# Side-chain changes in a minibinder against an Smr domain-containing protein

The target is an Smr domain-containing protein, with this sequence: MQIIDLHGVSHRDVYGMIEKPCVDGDIPFVVITGKSNTMKKIVSQIVATFGLHTKEKLGNTGRLIVCEDQPTV

The starting design is an 89-residue minibinder: NRLSKKDMKILADFVESLRRAAKKASEKLMKKAAKKAIKKAKSKKLKKIILRVLKMRVKFLKEFNDPNDKAVKTNIRGYKKAIKRLKKH

This is the structural model for those sequences.
């Protein structure tokens, strides 16, 4: 499972980093966003383009898991 | 519902062609990439994803780049023209 670390990454550079595994079909993958709601929103918007979803485990809010499945309750 | 392996390849090739065209700020190369994608993308699902990619690239360029940058303006214009071409087919 690929891990993409966005720590210290400018918002303008995020698109290409997230798009690549989506188009390559390397799913699921993990994105380290930190606790920034802005970064999480950006990542969620990008993956939604490809019909993908994000999950966040309770108690681990610095990471998103990008997957094909709908988010679980 | 995941795209077929064939459709994923078409999408990946299109995205790579767009990346190269954008790096050169070339509307001609964007036009070429769009025409090739129109020919190859037979499924509605694949067409919708390609359209979403172009729209997201416009949104991202506008949100996170200098609007007066010549290359940015050229790329936005090229993506918008590609969107129009795809909607006609």
């Amino acid at each position: 499972m690929q891990i993409i670390d966005l720590h210290g990454v400018s918002h303008r550079d995020v698109y290409g980093m997230i798009e690549k595994p989506c188009v390559d079909g390397d799913i699921p993958f993990v994105v380290i966003t930190g606790k920034s709601n802005t970064m999480k929103k950006i990542v969620s918007q990008i993956v939604a383009t490809f019909g993908l979803h994000t999950k966040e485990k309770l108690g681990n809010t610095g990471r998103l898991i990008v997957c094909e499945d709908q988010p679980t309750v | 519902n995941r795209l077929s392996k064939k459709d994923m390849k078409i999408l990946a090739d299109f995205v790579e062609s767009l990346r190269r065209a954008a790096k050169k700020a070339s509307e001609k190369l964007m036009k070429k990439a769009a025409k090739k994608a129109i020919k190859k993308a037979k499924s509605k699902k694949l067409k919708k994803i390609i359209l979403r990619v172009l729209k997201m690239r416009v949104k991202f360029l506008k949100e996170f780049n200098d609007p007066n940058d010549k290359a940015v303006k050229t790329n936005i214009r090229g993506y918008k023209k590609a969107i129009k071409r795809l909607k006609k087919h």

Nothing here is measured: the structures are computed, and each shift in binding reflects how a structure prediction model rates that variant's interface.

## Helix 2 and the N-terminal loop

The first mutant, Lys31Glu, is predicted to be very harmful. Lys31 sits in the binder's helix 2 and has no consistent contact with the target, yet with glutamate there the model cannot place the binder reliably. The contacts don't explain this, though reversing a charge could affect the binder's own fold. The starting design remains the baseline.

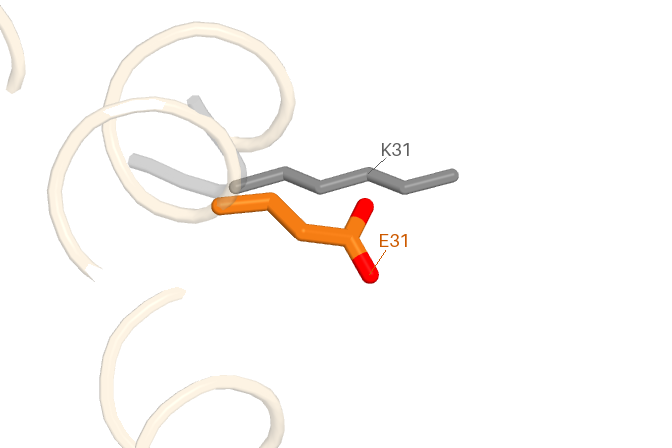
Lys31Glu overlaid on the earlier design's pose, with the old side chain gray and the new one orange; target residues, blue in these close-ups, are too distant to appear here. Dashes in these pictures mark polar contacts in a single prediction; the text goes by what most predictions agree on, which may be fewer bonds.

With Arg2Gln, the modelled interaction gets much weaker. Arg2, in a loop at the binder's N-terminus, lies against the target's Glu68 and forms a salt bridge with it. Glutamine can hydrogen bond but has no charge, so losing that attraction may be why the model finds no dependable arrangement. Arg2 stays.

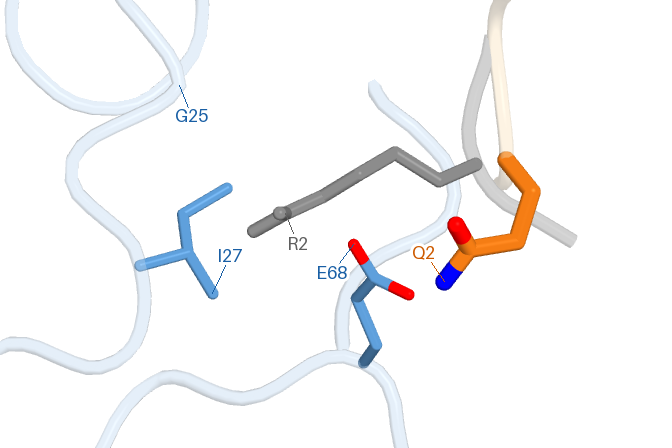
Arg2Gln overlaid on the earlier design's pose, near the target's Gly25, Ile27 and Glu68.

## Helices 1 and 3 against the target's helices

Val15Ala/Phe64Val is far inferior by the score. In the baseline, Val15 of helix 1 rests against the target's Glu19 and Val23, while Phe64 of helix 3 meets its His11, Arg12 and Ile42. Both replacements are smaller, which probably removes hydrophobic contact in two places at once. The binder's position becomes uncertain, and neither change is kept.

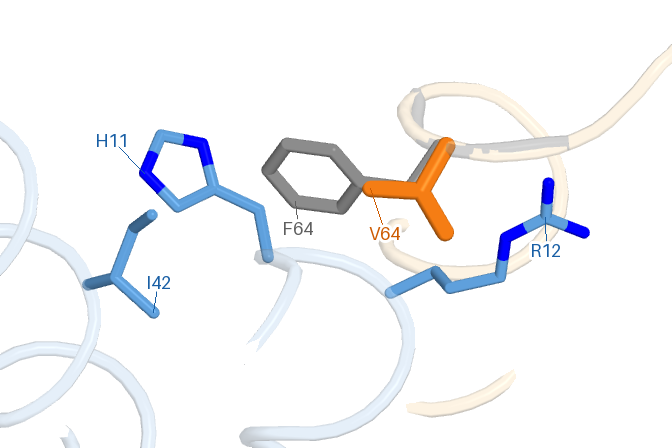
Phe64Val overlaid on the earlier design's pose, with the target's His11, Arg12 and Ile42.

Arg2Asn/Val53Met also makes the modelled interaction much weaker, leaving no trustworthy complex. Asparagine cannot reproduce the salt bridge from Arg2 to the target's Glu68. Val53, in helix 3, sits against the target's Phe50, where a longer, more flexible methionine may fit poorly. Either change could be responsible, and both are dropped.

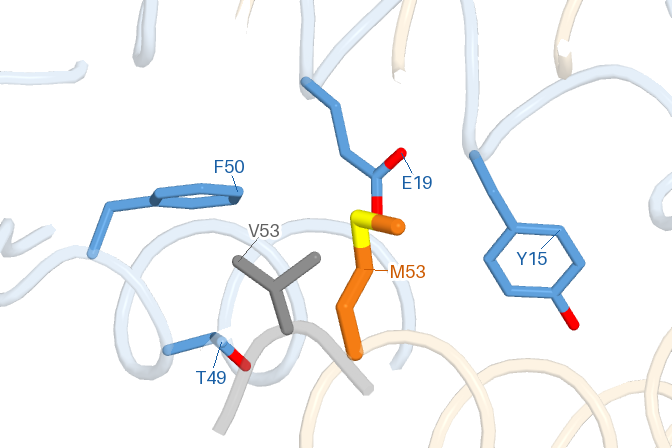
Val53Met among the target's Tyr15, Glu19, Thr49 and Phe50.

The prediction for Ala12Val/Arg57Ala is a large loss. Ala12 in helix 1 only grazes the target's Val23, but Arg57 in helix 3 has two jobs: it lies along the target's Tyr15 and pairs with the negative charge of Glu19. Alanine has neither the reach nor the charge for those jobs. That is a plausible cause, although the mutant has no reliable pose to inspect and the added valine may contribute. The baseline stands.

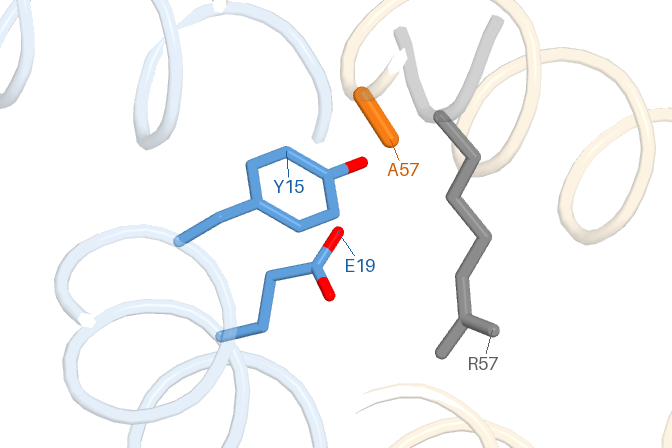
Arg57Ala opposite the target's Tyr15 and Glu19.

Phe64Tyr is predicted to be helpful and becomes the new baseline. Tyrosine keeps the aromatic ring and the same target neighbors, His11, Arg12 and Ile42. Its hydroxyl may suit this partly polar patch, but no new hydrogen bond appears to account for the gain. Meanwhile the binder's Arg2 lets go of the target's Glu68, so that salt bridge is evidently not required in every design.

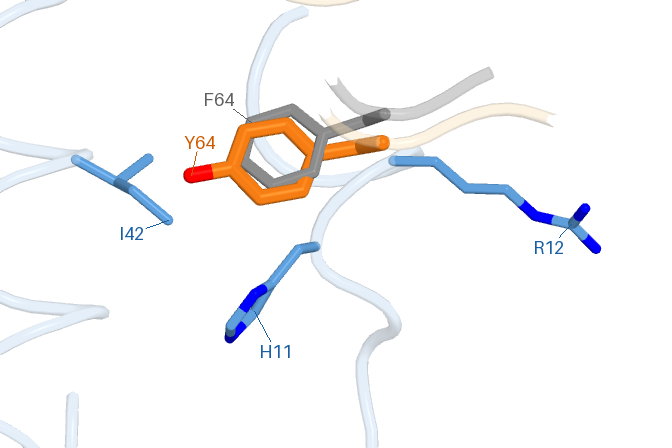
Phe64Tyr beside the target's His11, Arg12 and Ile42.

## Around the target's Thr49 and Val23

Arg52Lys is far inferior to this baseline by the score and is discarded. Arg52, in helix 3, leans on the target's Thr49 and hydrogen bonds to its backbone. Lysine preserves the positive charge, yet the model no longer settles on a binding mode. This suggests that the position depends on arginine's reach and its flat guanidinium group, which offers several hydrogen bond donors.

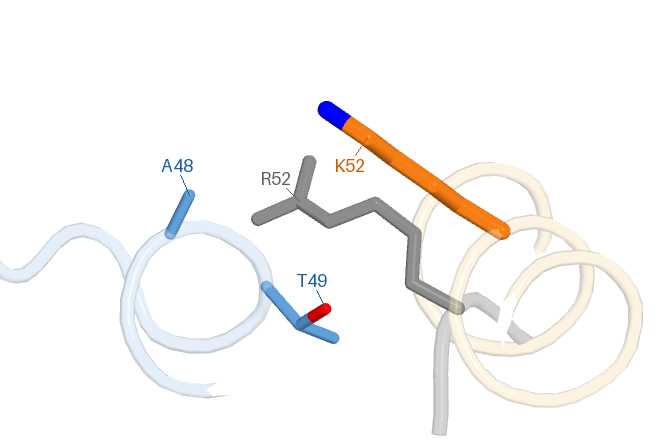
Arg52Lys next to the target's Ala48 and Thr49.

Val15Ala/Ile49Thr is predicted to be harmless, with no real gain either. Ala15 still touches the target's Val23 but no longer reaches Glu19. In helix 3, Ile49 was nestled against the target's Phe50, which threonine only brushes. The binder's Arg2 regains its salt bridge with the target's Glu68, perhaps offsetting the thinner packing. The baseline does not change.

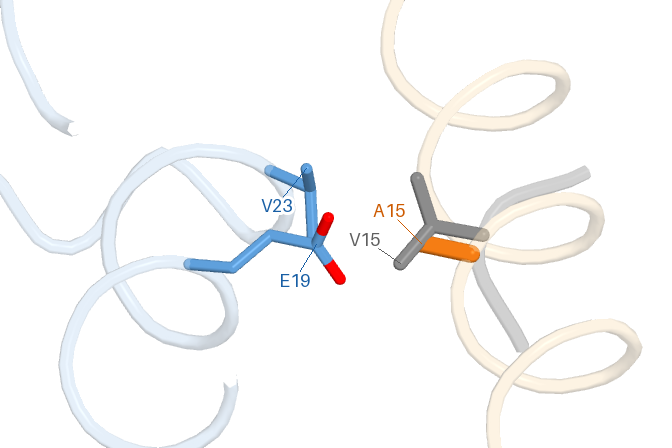
Val15Ala facing the target's Glu19 and Val23.

## The target's Tyr15 patch and its flanks

Under Arg57Asn/Phe60Val, the modelled interaction gets much weaker and the pose becomes doubtful. Phe60, in helix 3, spans the target's Arg12, Tyr15, Ile42 and Ile46, a broad surface that valine is too small to cover. Asparagine at 57 is short and neutral, a poor substitute for an arginine that touches the target's Tyr15 and bridges to Glu19. The pair probably strips contact from both sides of Tyr15, and it is not carried forward.

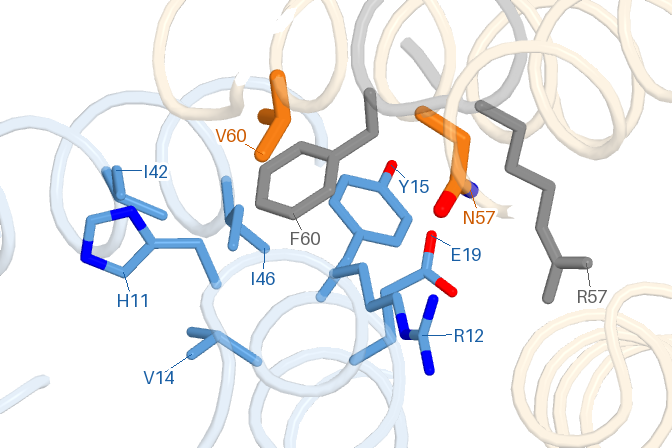
Phe60Val and Arg57Asn with the target's His11, Arg12, Val14, Tyr15, Glu19, Ile42 and Ile46.

Ala12Phe/Arg57Leu is likewise predicted to be very harmful, and the model cannot dock it with any certainty. Ala12 now sits against the target's Val23, where a rigid ring may be hard to accommodate. Leucine at 57 could offer hydrophobic contact to the target's Tyr15, but no salt bridge to Glu19. The two effects cannot be separated, and both changes are set aside.

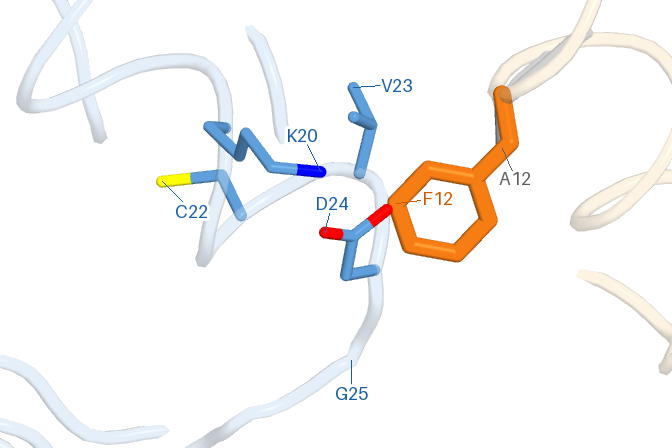
Ala12Phe overlaid on the earlier design's pose, near the target's Lys20, Cys22, Val23, Asp24 and Gly25.

Ala12Lys/Phe60Tyr is superior by the score and takes over as the baseline. Where alanine only touched the target's Val23, the long, flexible lysine reaches Asp24 and forms a salt bridge. Tyr60 keeps the old ring's contacts with the target's Arg12, Tyr15, Ile42 and Ile46, and adds contact with His11, including a hydrogen bond to its backbone. Each change brings a polar interaction, so neither can take sole credit.

Elsewhere, the binder's Arg2 touches the target's Glu68 again. The binder's Glu16 also comes close to the target's Asp24, a meeting of like charges that the design appears to tolerate.

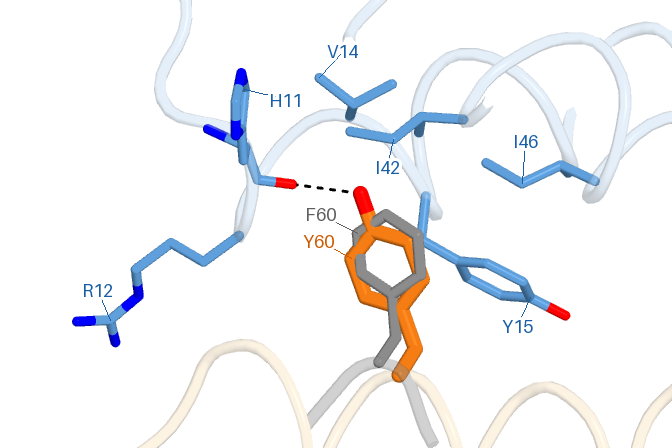
Phe60Tyr among the target's His11, Arg12, Val14, Tyr15, Ile42 and Ile46.

## Along helix 3, from the target's Phe50 to its Arg12

With Val15Arg/Val53Thr, the modelled interaction gets much weaker, and no convincing complex emerges. In the baseline, Val15 meets the target's Glu19 and Val23, and Val53 meets its Phe50. Arginine might seem a good partner for Glu19, but it is bulky for a place occupied by valine. Threonine has valine's shape but brings a hydroxyl to a hydrophobic contact. Either mismatch could matter, and both valines stay.

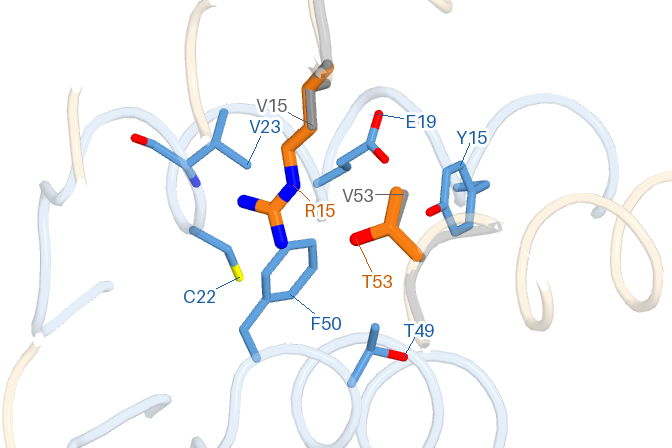
Val15Arg and Val53Thr overlaid on the earlier design's pose, with the target's Tyr15, Glu19, Cys22, Val23, Thr49 and Phe50.

Ile49Gln/Tyr64Phe is predicted to be helpful, and the baseline adopts both changes. Ile49 had come to make only glancing contact with the target's Thr49 and Phe50. Glutamine rests against Phe50 and uses its amide to hydrogen bond to the Thr49 backbone, while the binder's Arg52 gains a hydrogen bond to the backbone of the target's Ala48. Phe64 retains tyrosine's contacts with the target's His11, Arg12 and Ile42. The new hydrogen bonds are an appealing explanation, but the return to phenylalanine may contribute too.

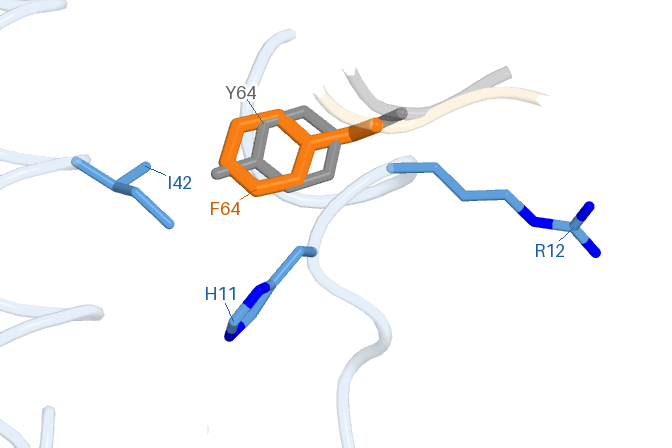
Tyr64Phe beside the target's His11, Arg12 and Ile42.

Asn65Ser leaves the modelled interaction essentially unchanged and is not adopted. Asn65, in the loop after helix 3, skims the target's Arg12, whereas serine makes no lasting contact. The binder's Tyr60 and Phe64 also lose touch with Arg12, which suggests that this target side chain contributes little.

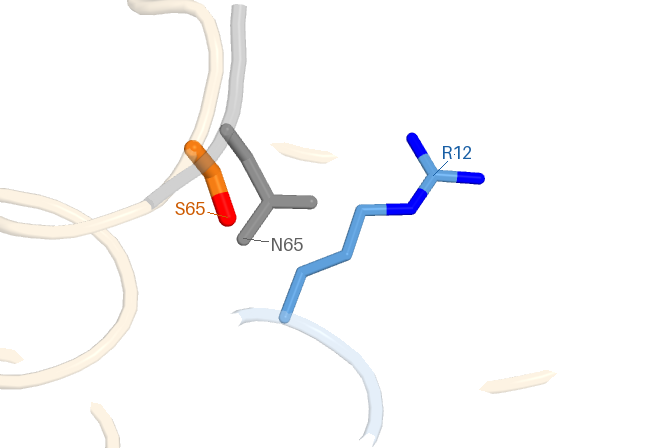
Asn65Ser near the target's Arg12.

Val15Ala/Phe64Tyr is far inferior by the score, so the baseline holds. Ala15 keeps the target's Val23 but loses Glu19, and Tyr64 keeps His11 and Arg12 but loses Ile42. The binder's Arg52 gives up its hydrogen bond to the target's Ala48, although Met56 gains contact with the target's Thr49.

Val15Ala was part of a neutral mutant earlier, and Phe64Tyr was predicted to help on its own, so the surrounding residues seem to matter. Perhaps tyrosine fits less well at 64 once position 60 is also tyrosine, but this pair does not isolate that effect.

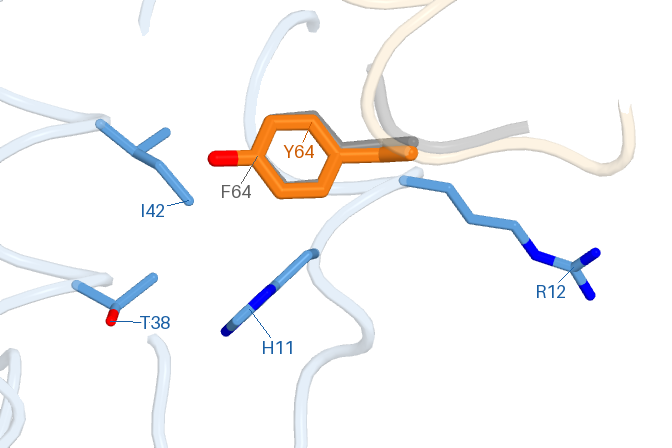
Phe64Tyr with the target's His11, Arg12, Thr38 and Ile42.

The model predicts serious harm from Lys12Asn/Val53Gln and cannot position the mutant reliably. Lys12 lies against the target's Val23 and bridges to Asp24, which the shorter, neutral asparagine is ill suited to do. Glutamine at 53 puts a polar amide where valine met the target's Phe50. Both are plausible liabilities, and neither is kept.

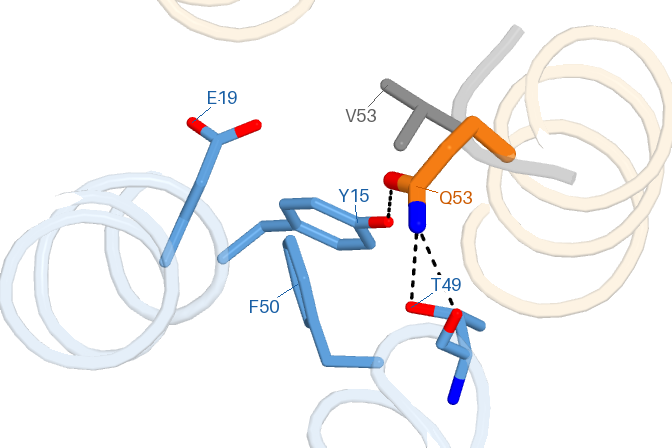
Val53Gln among the target's Tyr15, Glu19, Thr49 and Phe50.

Arg52Thr makes the modelled interaction plainly weaker, so arginine stays. Threonine still touches the target's Thr49, as the binder's Met56 now does too, but the hydrogen bonds to the Ala48 and Thr49 backbone are gone. Together with the lysine mutant, this points to a need for the guanidinium group. The contacts don't explain why threonine's predicted loss is milder than lysine's.

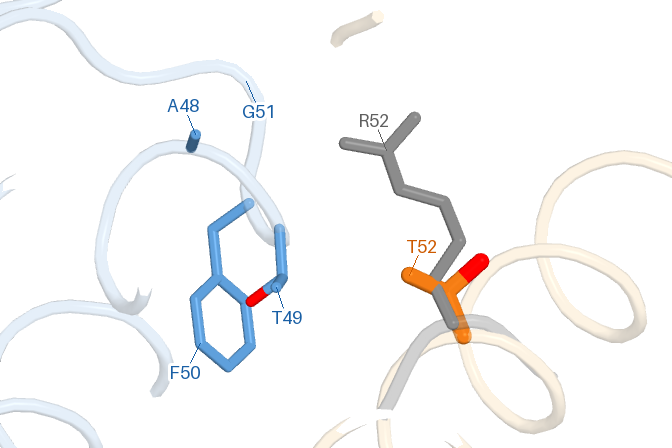
Arg52Thr beside the target's Ala48, Thr49, Phe50 and Gly51.

## The whole interface

The best design is the Ile49Gln/Tyr64Phe mutant. It differs from the start by Ala12Lys/Ile49Gln/Phe60Tyr, since position 64 is back to phenylalanine. It is far superior to the starting design by the score, and its interface is predicted with confidence.

Its sequence is: NRLSKKDMKILKDFVESLRRAAKKASEKLMKKAAKKAIKKAKSKKLKKQILRVLKMRVKYLKEFNDPNDKAVKTNIRGYKKAIKRLKKH

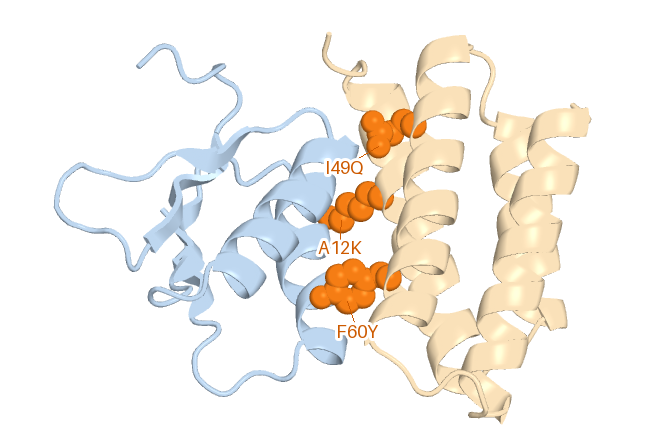
The final complex, with the target pale blue, the binder pale orange and the side chains that differ from the start as orange spheres.

The predictions favor a hydrophobic center with polar contacts around it. On helix 3, they favor aromatic rings at 60 and 64 over the target's His11, Tyr15, Ile42 and Ile46 patch, with tyrosine at 60 bonding to the His11 backbone. The preferred ring at 64 appears to depend on context. Nonpolar Met8, Leu11, Val15 and Val53 on the binder cover the target's Val23 and Phe50, although 8 and 11 were never varied.

Around that center, the favored design pairs Lys12 with the target's Asp24 and Arg57 with its Glu19, while Gln49 and Arg52 donate hydrogen bonds to the target's backbone around Thr49. The case for Arg52 is the most direct, because the others were only changed in pairs.

The predictions argue against replacing Arg52, even with lysine. With the same caution about paired changes, they also disfavor shrinking the rings to valine, removing the charge at 57, putting arginine at 15, and making 53 longer or more polar. Arg2, which ends up bonded to the backbone of the target's Phe50, and Lys31 are also best left alone, since changing either in the starting design brought a large predicted loss.